A binder to this site on a DUF2283 domain-containing protein had to solve a mixed chemical problem. The surface set greasy and aromatic side chains beside charged ones and beside backbone groups able to form hydrogen bonds. Burying the greasy parts is generally rewarded, whereas burying a polar group without a partner carries a cost.

The target sequence: MNESIEVTYYIKTLEGLFLTNIPKEPSDATYHASRPREYNGLENVNVDWEKHLVVVIETITHKKYKTVSPSELEVIESD

The starting antibody Fv: VH: EVQLVESGGGLVQPGGSLRLSCAASGFTFSSYSMVWVRQAPGKGLEWVAFIFSNPSITYYADTMKGRFTISRDNSKNTLYLQMNSLRAEDTAVYYCTRLMSAKNPEEVWGQGTLVTVSS VL: DIQMTQSPSSLSASVGDRVTITCSASSSVVLVYWYQQKPGKSPKPWIYRASNLESGVPSRFSGSGSGTDFTLTISSLQPEDFATYYCQHQWMIPWTFGQGTKVEIK

Folding the sequences together gives this model.
């Protein structure tokens, strides 16, 4: 199978800002309008979840393989 | 009834200044982010500026940076736009908007106030 | 900056027609909104987060799309639907609008 799926997250306020840190409590949260942070999990993120959206990022990786002779890749030089 | 009412528009010379106000009623103003959007006559919509419920967090479109200041007075339920160094291309109807929140998914727009910048 | 390009810029249609308006983003966006505007009036929020109808919006309207391509569809056009429709993303600033699509009666 040449396909894999990984799930990560952005966290965004309903009012349009991205969460940028891992706050220890809601008052420690930092935000930016255009610099999202990608989270691997949500369990350590201490925000008021009623005021946030979670954006689920599904990264699907497809691998394609082909073979070429080294002379077809001009970046490989025999010396 | 949720209402946003803009005021302060008018005719101003290039290089001049105006302060727009947006009076809010019918909701907890301090809990919402607010936006200014403008529309030049016969043209489309343009996002101008944003202010978070925490008034220290603001963002602007690049063409307004340094000339316009968004602010709010949560005790007076009022949003402001201070416009300085006005240019002819700033001629537009200016709308204030309330963004949706967790408690209310409805975005709200005011009726707009016209700013005309003309020599 | 992420640009939103609407197509068509204008269209003429008859009552009862199916109408589709497209909005293409120059890069992927998640949060897309649609607005209806009638002459002399402020824009009205119409569709939020690509596919959710605002309160009071008739069920003949629908929104769809993800990534870069979004659509607003009217299944059977009514006289009150003649207006200009705008898309907007609220992903990363600036939160740009499409140029608008004017829907006129034929």
């Amino acid at each position: 199978m040449n396909e894999s799926i990984e799930v990560t997250y952005y966290i965004k306020t309903l009012e349009g800002l991205f969460l940028t840190n891992i706050p220890k409590e809601p008052s420690d949260a930092t935000y930016h309008a255009s610099r999202p942070r990608e989270y691997n999990g949500l369990e350590n993120v201490n925000v008021d979840w009623e005021k946030h959206l979670v954006v689920v990022i599904e990264t699907i990786t497809h691998k394609k393989y082909k073979t070429v002779s080294p002379s077809e890749l001009e970046v490989i030089e025999s010396d | 009834e949720v209402q946003l009412v803009e005021s302060g528009g008018g005719l101003v010379q290039p290089g001049g200044s105006l302060r727009l106000s947006c009076a809010a009623s019918g909701f907890t103003f301090s809990s919402y982010s607010m936006v200014w959007v403008r529309q030049a006559p016969g043209k489309g919509l343009e996002w101008v500026a944003f202010i978070f419920s925490n008034p220290s967090i603001t963002y602007y479109a690049d063409t307004m940076k340094g000339r316009f200041t968004i602010s709010r007075d949560n005790s007076k339920n009022t949003l402001y736009l201070q416009m300085n160094s006005l240019r002819a291309e700033d001629t537009a109807v200016y709308y204030c908007t309330r963004l949706m929140s967790a408690k209310n998914p409805e975005e709200v727009w005011g009726q707009g106030t016209l700013v005309t910048v003309s020599s | 900056d992420i640009q939103m390009t609407q197509s068509p810029s204008s269209l003429s249609a008859s009552v009862g027609d199916r109408v589709t308006i497209t909005c293409s983003a120059s890069s992927s966006v998640v949060l897309v909104y649609w607005y209806q505007q009638k002459p002399g009036k402020s824009p009205k929020p119409w569709i939020y987060r690509a596919s959710n109808l605002e309160s009071g919006v008739p069920s003949r309207f629908s929104g769809s799309g993800s990534g870069t391509d979004f659509t607003l569809t009217i299944s059977s056009l009514q006289p009150e639907d003649f207006a200009t429709y705008y898309c907007q993303h609220q992903w990363m600033i600036p939160w740009t609008f499409g140029q608008g699509t004017k829907v006129e009666i034929k």

All structures and binding outcomes here came from computation, and none from measurement. Numbering runs sequentially along each chain. Antibody residues are marked HC (heavy chain) or LC (light chain), and unmarked residues belong to the target.

At the start, CDR-H1 and CDR-H2 faced Glu15, Leu17 and the loop around Ala33. CDR-L3 reached that loop too, and with CDR-L1 it covered the strand residues Tyr10, Lys12, Phe18 and Val55. Each design was built on the running best and compared with it.

The HC Met100Lys variant was predicted to be better able to bind the target. Lysine, like methionine, only grazed Leu14 and Glu15 from this CDR-H3 position, but neighbouring HC Ser101 now packed against Glu15. A positive charge near that carboxylate may have helped, although no salt bridge was seen. The substitution was carried forward.

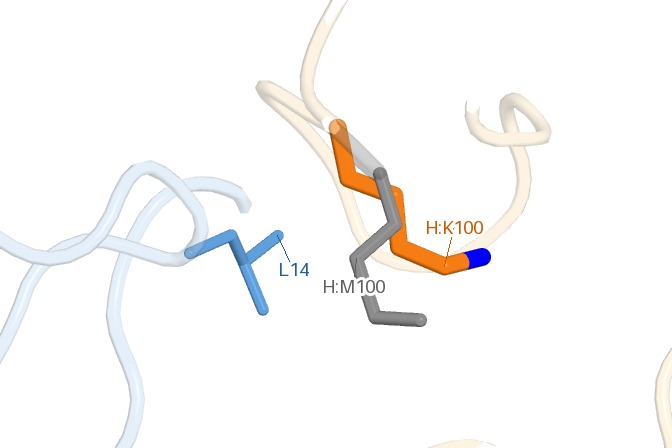
HC Met100Lys beside Leu14, with the old side chain in gray, the new one in orange and target residues in blue. These views use one predicted model apiece and draw its polar contacts as dashes; a bond that most other predictions lack is treated as absent in the text.

For HC Tyr32Phe together with LC Trp91Phe, the computed effect on binding was unfavorable. HC Tyr32 had only brushed Glu15, whereas LC Trp91 had rested against Tyr10, Lys12, Phe18 and Val55 and hydrogen-bonded to Lys12 through its backbone. The variant could not be placed reliably on the target. A smaller ring on that broad patch was a plausible cause, but the two substitutions were not separated.

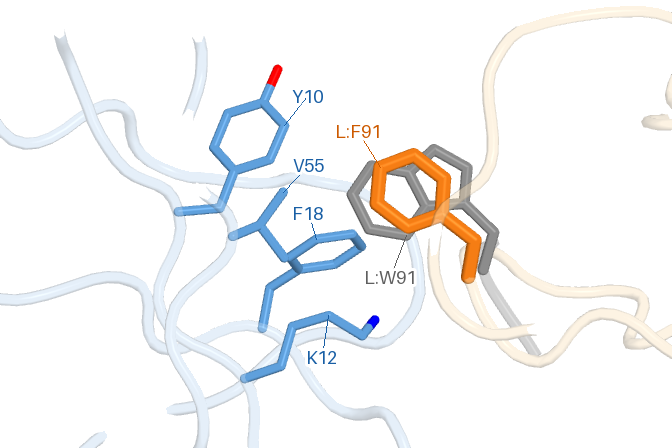
LC Trp91Phe with Tyr10, Lys12, Phe18 and Val55.

The design carrying HC Phe50Arg and LC Leu31Val was predicted to underperform the running best by a wide margin. HC Phe50 had lain against Leu17, and LC Leu31 against Lys12 and Leu53. No dependable pose emerged. Arginine brought charge to a greasy contact and valine shortened the reach of CDR-L1, so either could have contributed.

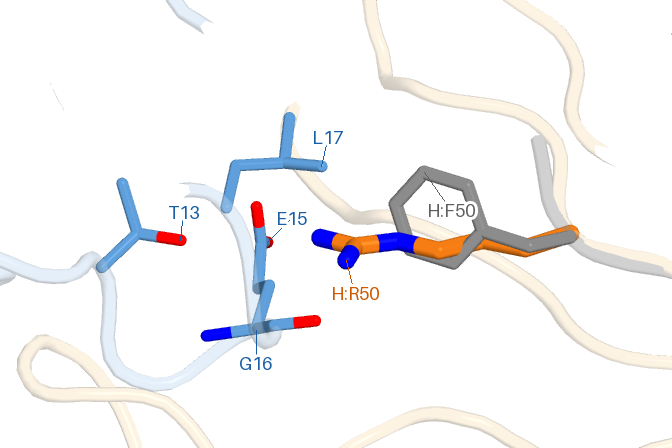
HC Phe50Arg laid onto the earlier design's pose, with Thr13, Glu15, Gly16 and Leu17.

With LC Trp95Tyr, the antibody was modelled as a far weaker binder than the running best. The CDR-L3 tryptophan had sat against Gly16, and the variant's position was uncertain. Glycine has no side chain and leaves its backbone open to a flat ring, which the broad indole probably covered better than tyrosine could.

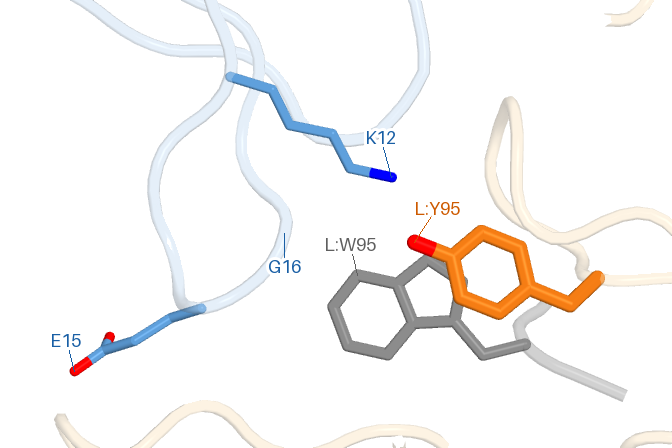
LC Trp95Tyr with Lys12, Glu15 and Gly16.

HC Phe50Leu made the predicted binding much worse. The CDR-H2 phenylalanine had packed against Leu17, and its replacement left no trustworthy model of the complex. Since leucine is also hydrophobic, greasiness alone seemed insufficient. Both replacements at this position had removed the aromatic ring, suggesting that its size and flat shape mattered.

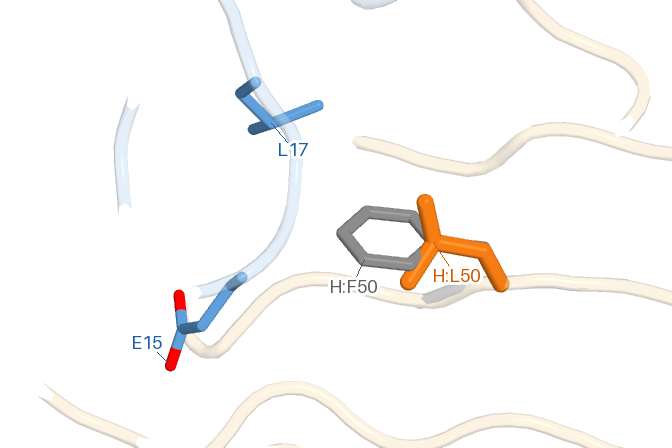
HC Phe50Leu laid onto the earlier design's pose, with Glu15 and Leu17.

The variant combining HC Ile57Glu and HC Tyr59Leu was expected to be far less able to bind. HC Ile57 had made only glancing contact with Leu17, while HC Tyr59 had packed against Ala33 and hydrogen-bonded to its backbone. The variant did not settle into a clear pose. Leucine could not supply that side-chain bond, and glutamate put a charge near a hydrophobic residue, but their shares of the loss were unknown.

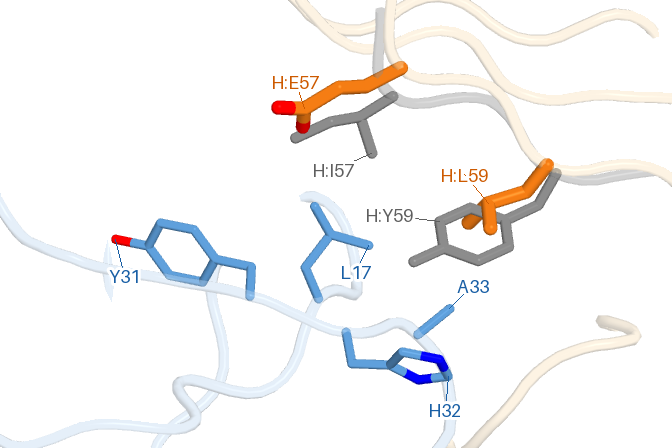
HC Ile57Glu and HC Tyr59Leu laid onto the earlier design's pose, with Leu17, Tyr31, His32 and Ala33.

For HC Tyr59Phe alone, the predicted effect on binding was strongly unfavorable. This substitution kept the ring that had met Ala33 and removed only the hydroxyl, yet the complex again could not be modelled with confidence. The hydrogen bond to the Ala33 backbone was therefore probably important, which would also fit the result with leucine.

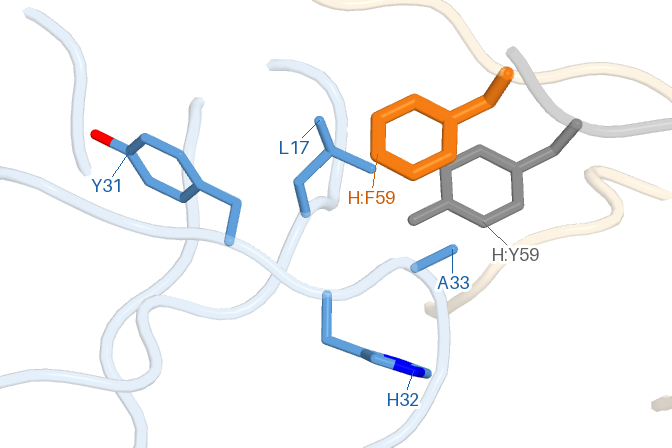
HC Tyr59Phe with Leu17, Tyr31, His32 and Ala33.

Carrying LC Ile93Ser, the antibody outperformed the running best in predicted binding. Isoleucine had packed against Ala33 and made a backbone hydrogen bond to Ser34. Serine kept that bond and added a backbone-to-backbone one with Ala33. Elsewhere, HC Tyr59 and LC Trp95 gained packing against Leu17, and HC Phe50 against Glu15, although HC Ser33 lost a backbone hydrogen bond to Glu15. The smaller side chain may have let CDR-L3 settle closer to the target loop. This design became the running best.

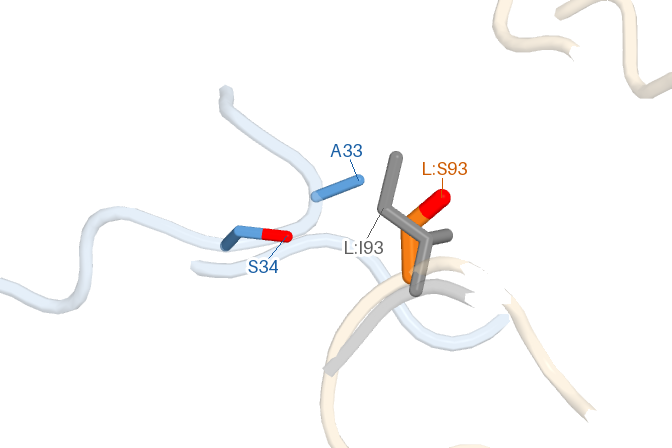
LC Ile93Ser with Ala33 and Ser34.

The design with HC Phe52Ser was computed to be a much weaker binder. This CDR-H2 ring had contacted both Leu17 and Tyr31, and no reliable pose remained without it. Small, polar serine presumably left those hydrophobic surfaces uncovered. Whether a residue can shrink evidently depends on what its side chain was covering.

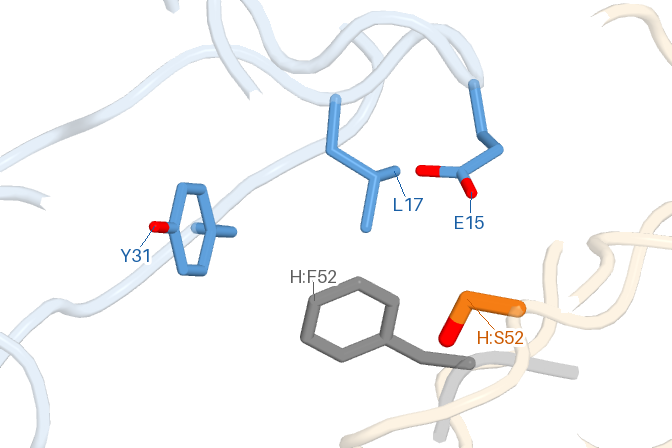
HC Phe52Ser with Glu15, Leu17 and Tyr31.

Together, HC Asn54Asp and LC Gln90Arg made the antibody bind better in the predictions. HC position 54 had no lasting target contact before or after, and LC Arg90 kept the backbone hydrogen bond to Lys12 that glutamine had made. LC Leu31 and LC Arg49 lost their packing against Leu53, as did LC Trp95 against Ala33. These contacts did not explain the gain, and neither substitution could be credited alone. Both were carried forward.

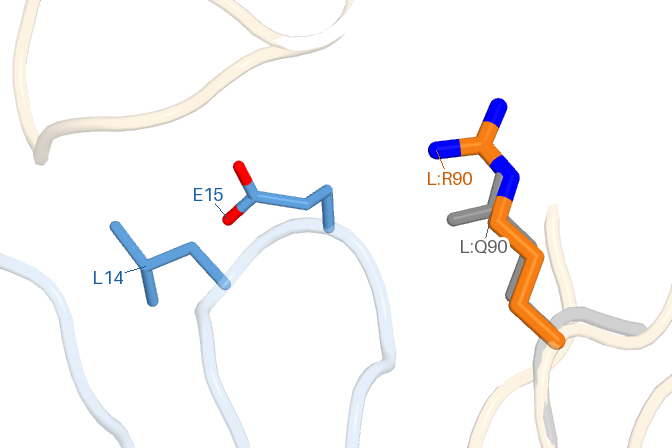
LC Gln90Arg with Leu14 and Glu15.

The HC Leu99Pro variant was predicted to be about as able to bind as the running best. Proline packed against Glu15, as leucine had. The Leu53 and Ala33 contacts lost in the previous step returned, while HC Ser101 lost a hydrogen bond to Glu15. These changes may have offset one another, and leucine stayed.

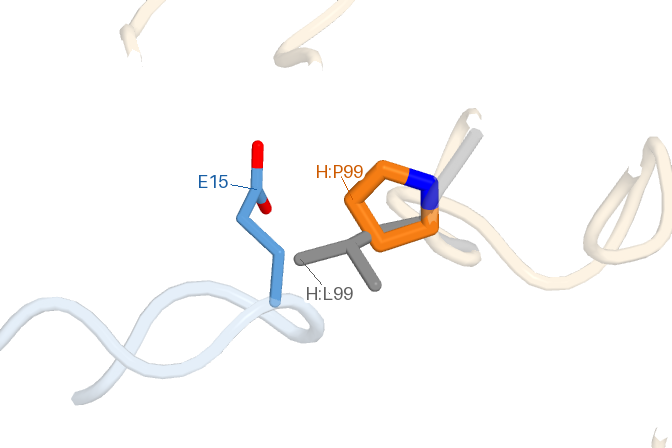
HC Leu99Pro with Glu15.

For HC Thr58Lys with LC Leu31Phe, the modelled effect on binding was roughly neutral. Neither residue at HC position 58 made consistent contact with the target. In CDR-L1, leucine's packing against Lys12 gave way to a faint touch of phenylalanine on Leu53, and LC Ser93 stopped packing against Ala33. The pair was not kept.

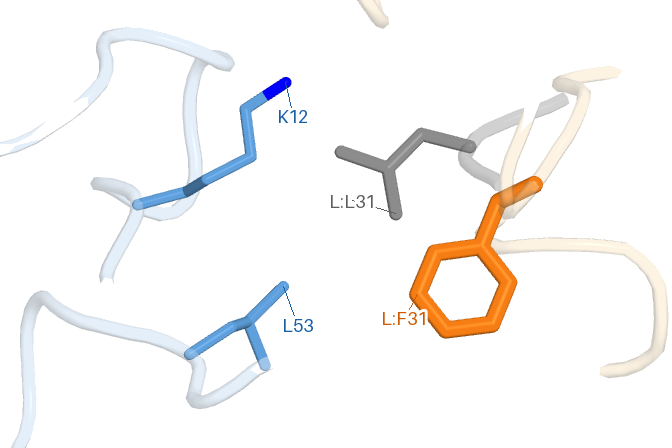
LC Leu31Phe, from the paired design, with Lys12 and Leu53.

The design carrying only LC Leu31Phe roughly matched the running best in predicted binding. Again the ring gave up Lys12 and merely skimmed Leu53, and LC Ser93 lost its Ala33 packing. The agreement suggested that HC Thr58Lys had done little, and that leucine's contact with Lys12 was dispensable. The running best was unchanged.

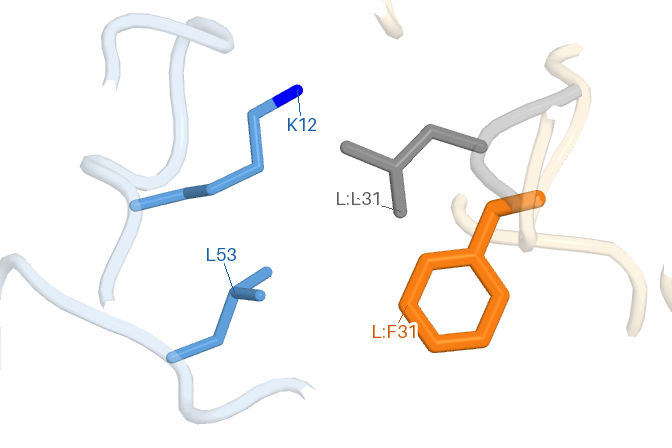
LC Leu31Phe, as a single substitution, with Lys12 and Leu53.

With LC Ser93Leu, the antibody was predicted to be a far weaker binder. Leucine still packed against Ala33 and kept the backbone bond to Ser34, but the backbone-to-backbone bond with Ala33 disappeared. HC Tyr59 also lost its packing against Leu17 and His32, and LC Trp95 against Leu17. This largely reversed the changes seen when serine replaced isoleucine, supporting the idea that bulk here held the two surfaces apart.

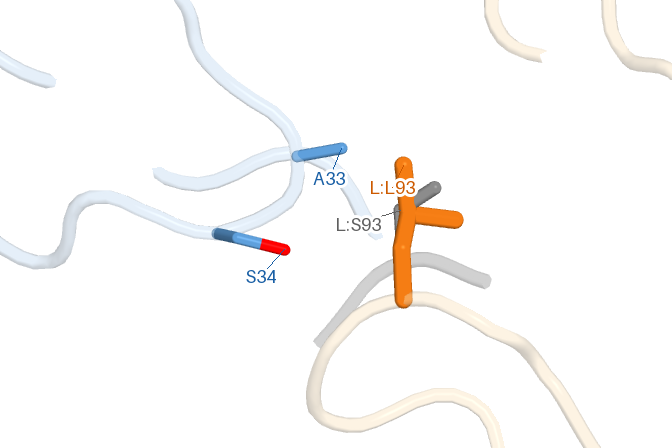
LC Ser93Leu with Ala33 and Ser34.

LC Trp91Tyr made the computed binding much worse. Tryptophan had spanned Tyr10, Lys12, Phe18 and Val55, and the tyrosine variant could not be positioned with any certainty. Together with the earlier design containing phenylalanine here, this suggested that a single ring was too small for the patch. Tryptophan was retained.

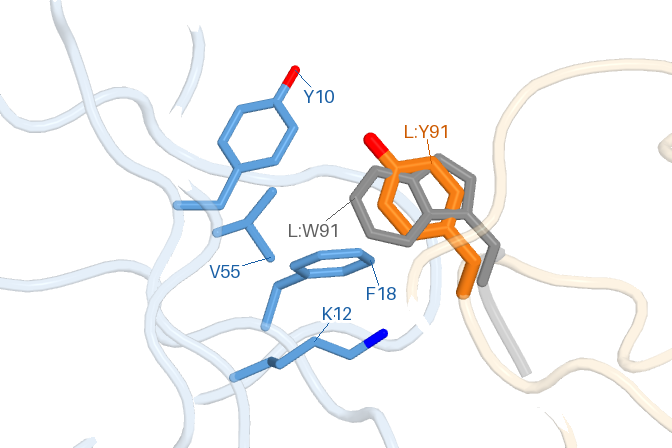
LC Trp91Tyr with Tyr10, Lys12, Phe18 and Val55.

The best design overall carried HC Asn54Asp, HC Met100Lys, LC Gln90Arg and LC Ile93Ser. It was predicted to bind far better than the starting antibody, with moderate confidence in the modelled interface.

Its sequence: VH: EVQLVESGGGLVQPGGSLRLSCAASGFTFSSYSMVWVRQAPGKGLEWVAFIFSDPSITYYADTMKGRFTISRDNSKNTLYLQMNSLRAEDTAVYYCTRLKSAKNPEEVWGQGTLVTVSS VL: DIQMTQSPSSLSASVGDRVTITCSASSSVVLVYWYQQKPGKSPKPWIYRASNLESGVPSRFSGSGSGTDFTLTISSLQPEDFATYYCQHRWMSPWTFGQGTKVEIK

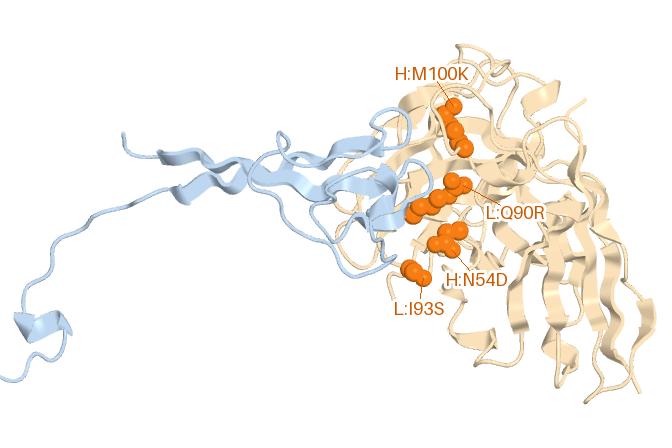
The whole final complex, with the target in pale blue, the antibody in pale orange and the side chains that differ from the start as orange spheres.

For this target, the predictions favored an aromatic core: LC Trp91 over Tyr10, Lys12, Phe18 and Val55, LC Trp95 against Gly16 and Leu17, and HC Phe50 and HC Phe52 around Leu17. At the Ala33 loop they favored hydrogen bonding, through the hydroxyl of HC Tyr59 and the backbone of a small residue, serine, at LC position 93. Near Glu15 they preferred lysine to methionine at HC position 100, and they favored HC Asp54 with LC Arg90, tested only as a pair. There was some latitude at HC positions 58 and 99 and LC position 31. The changes to avoid were shrinking or removing the core rings, dropping the HC Tyr59 hydroxyl and placing a bulky aliphatic side chain at LC position 93.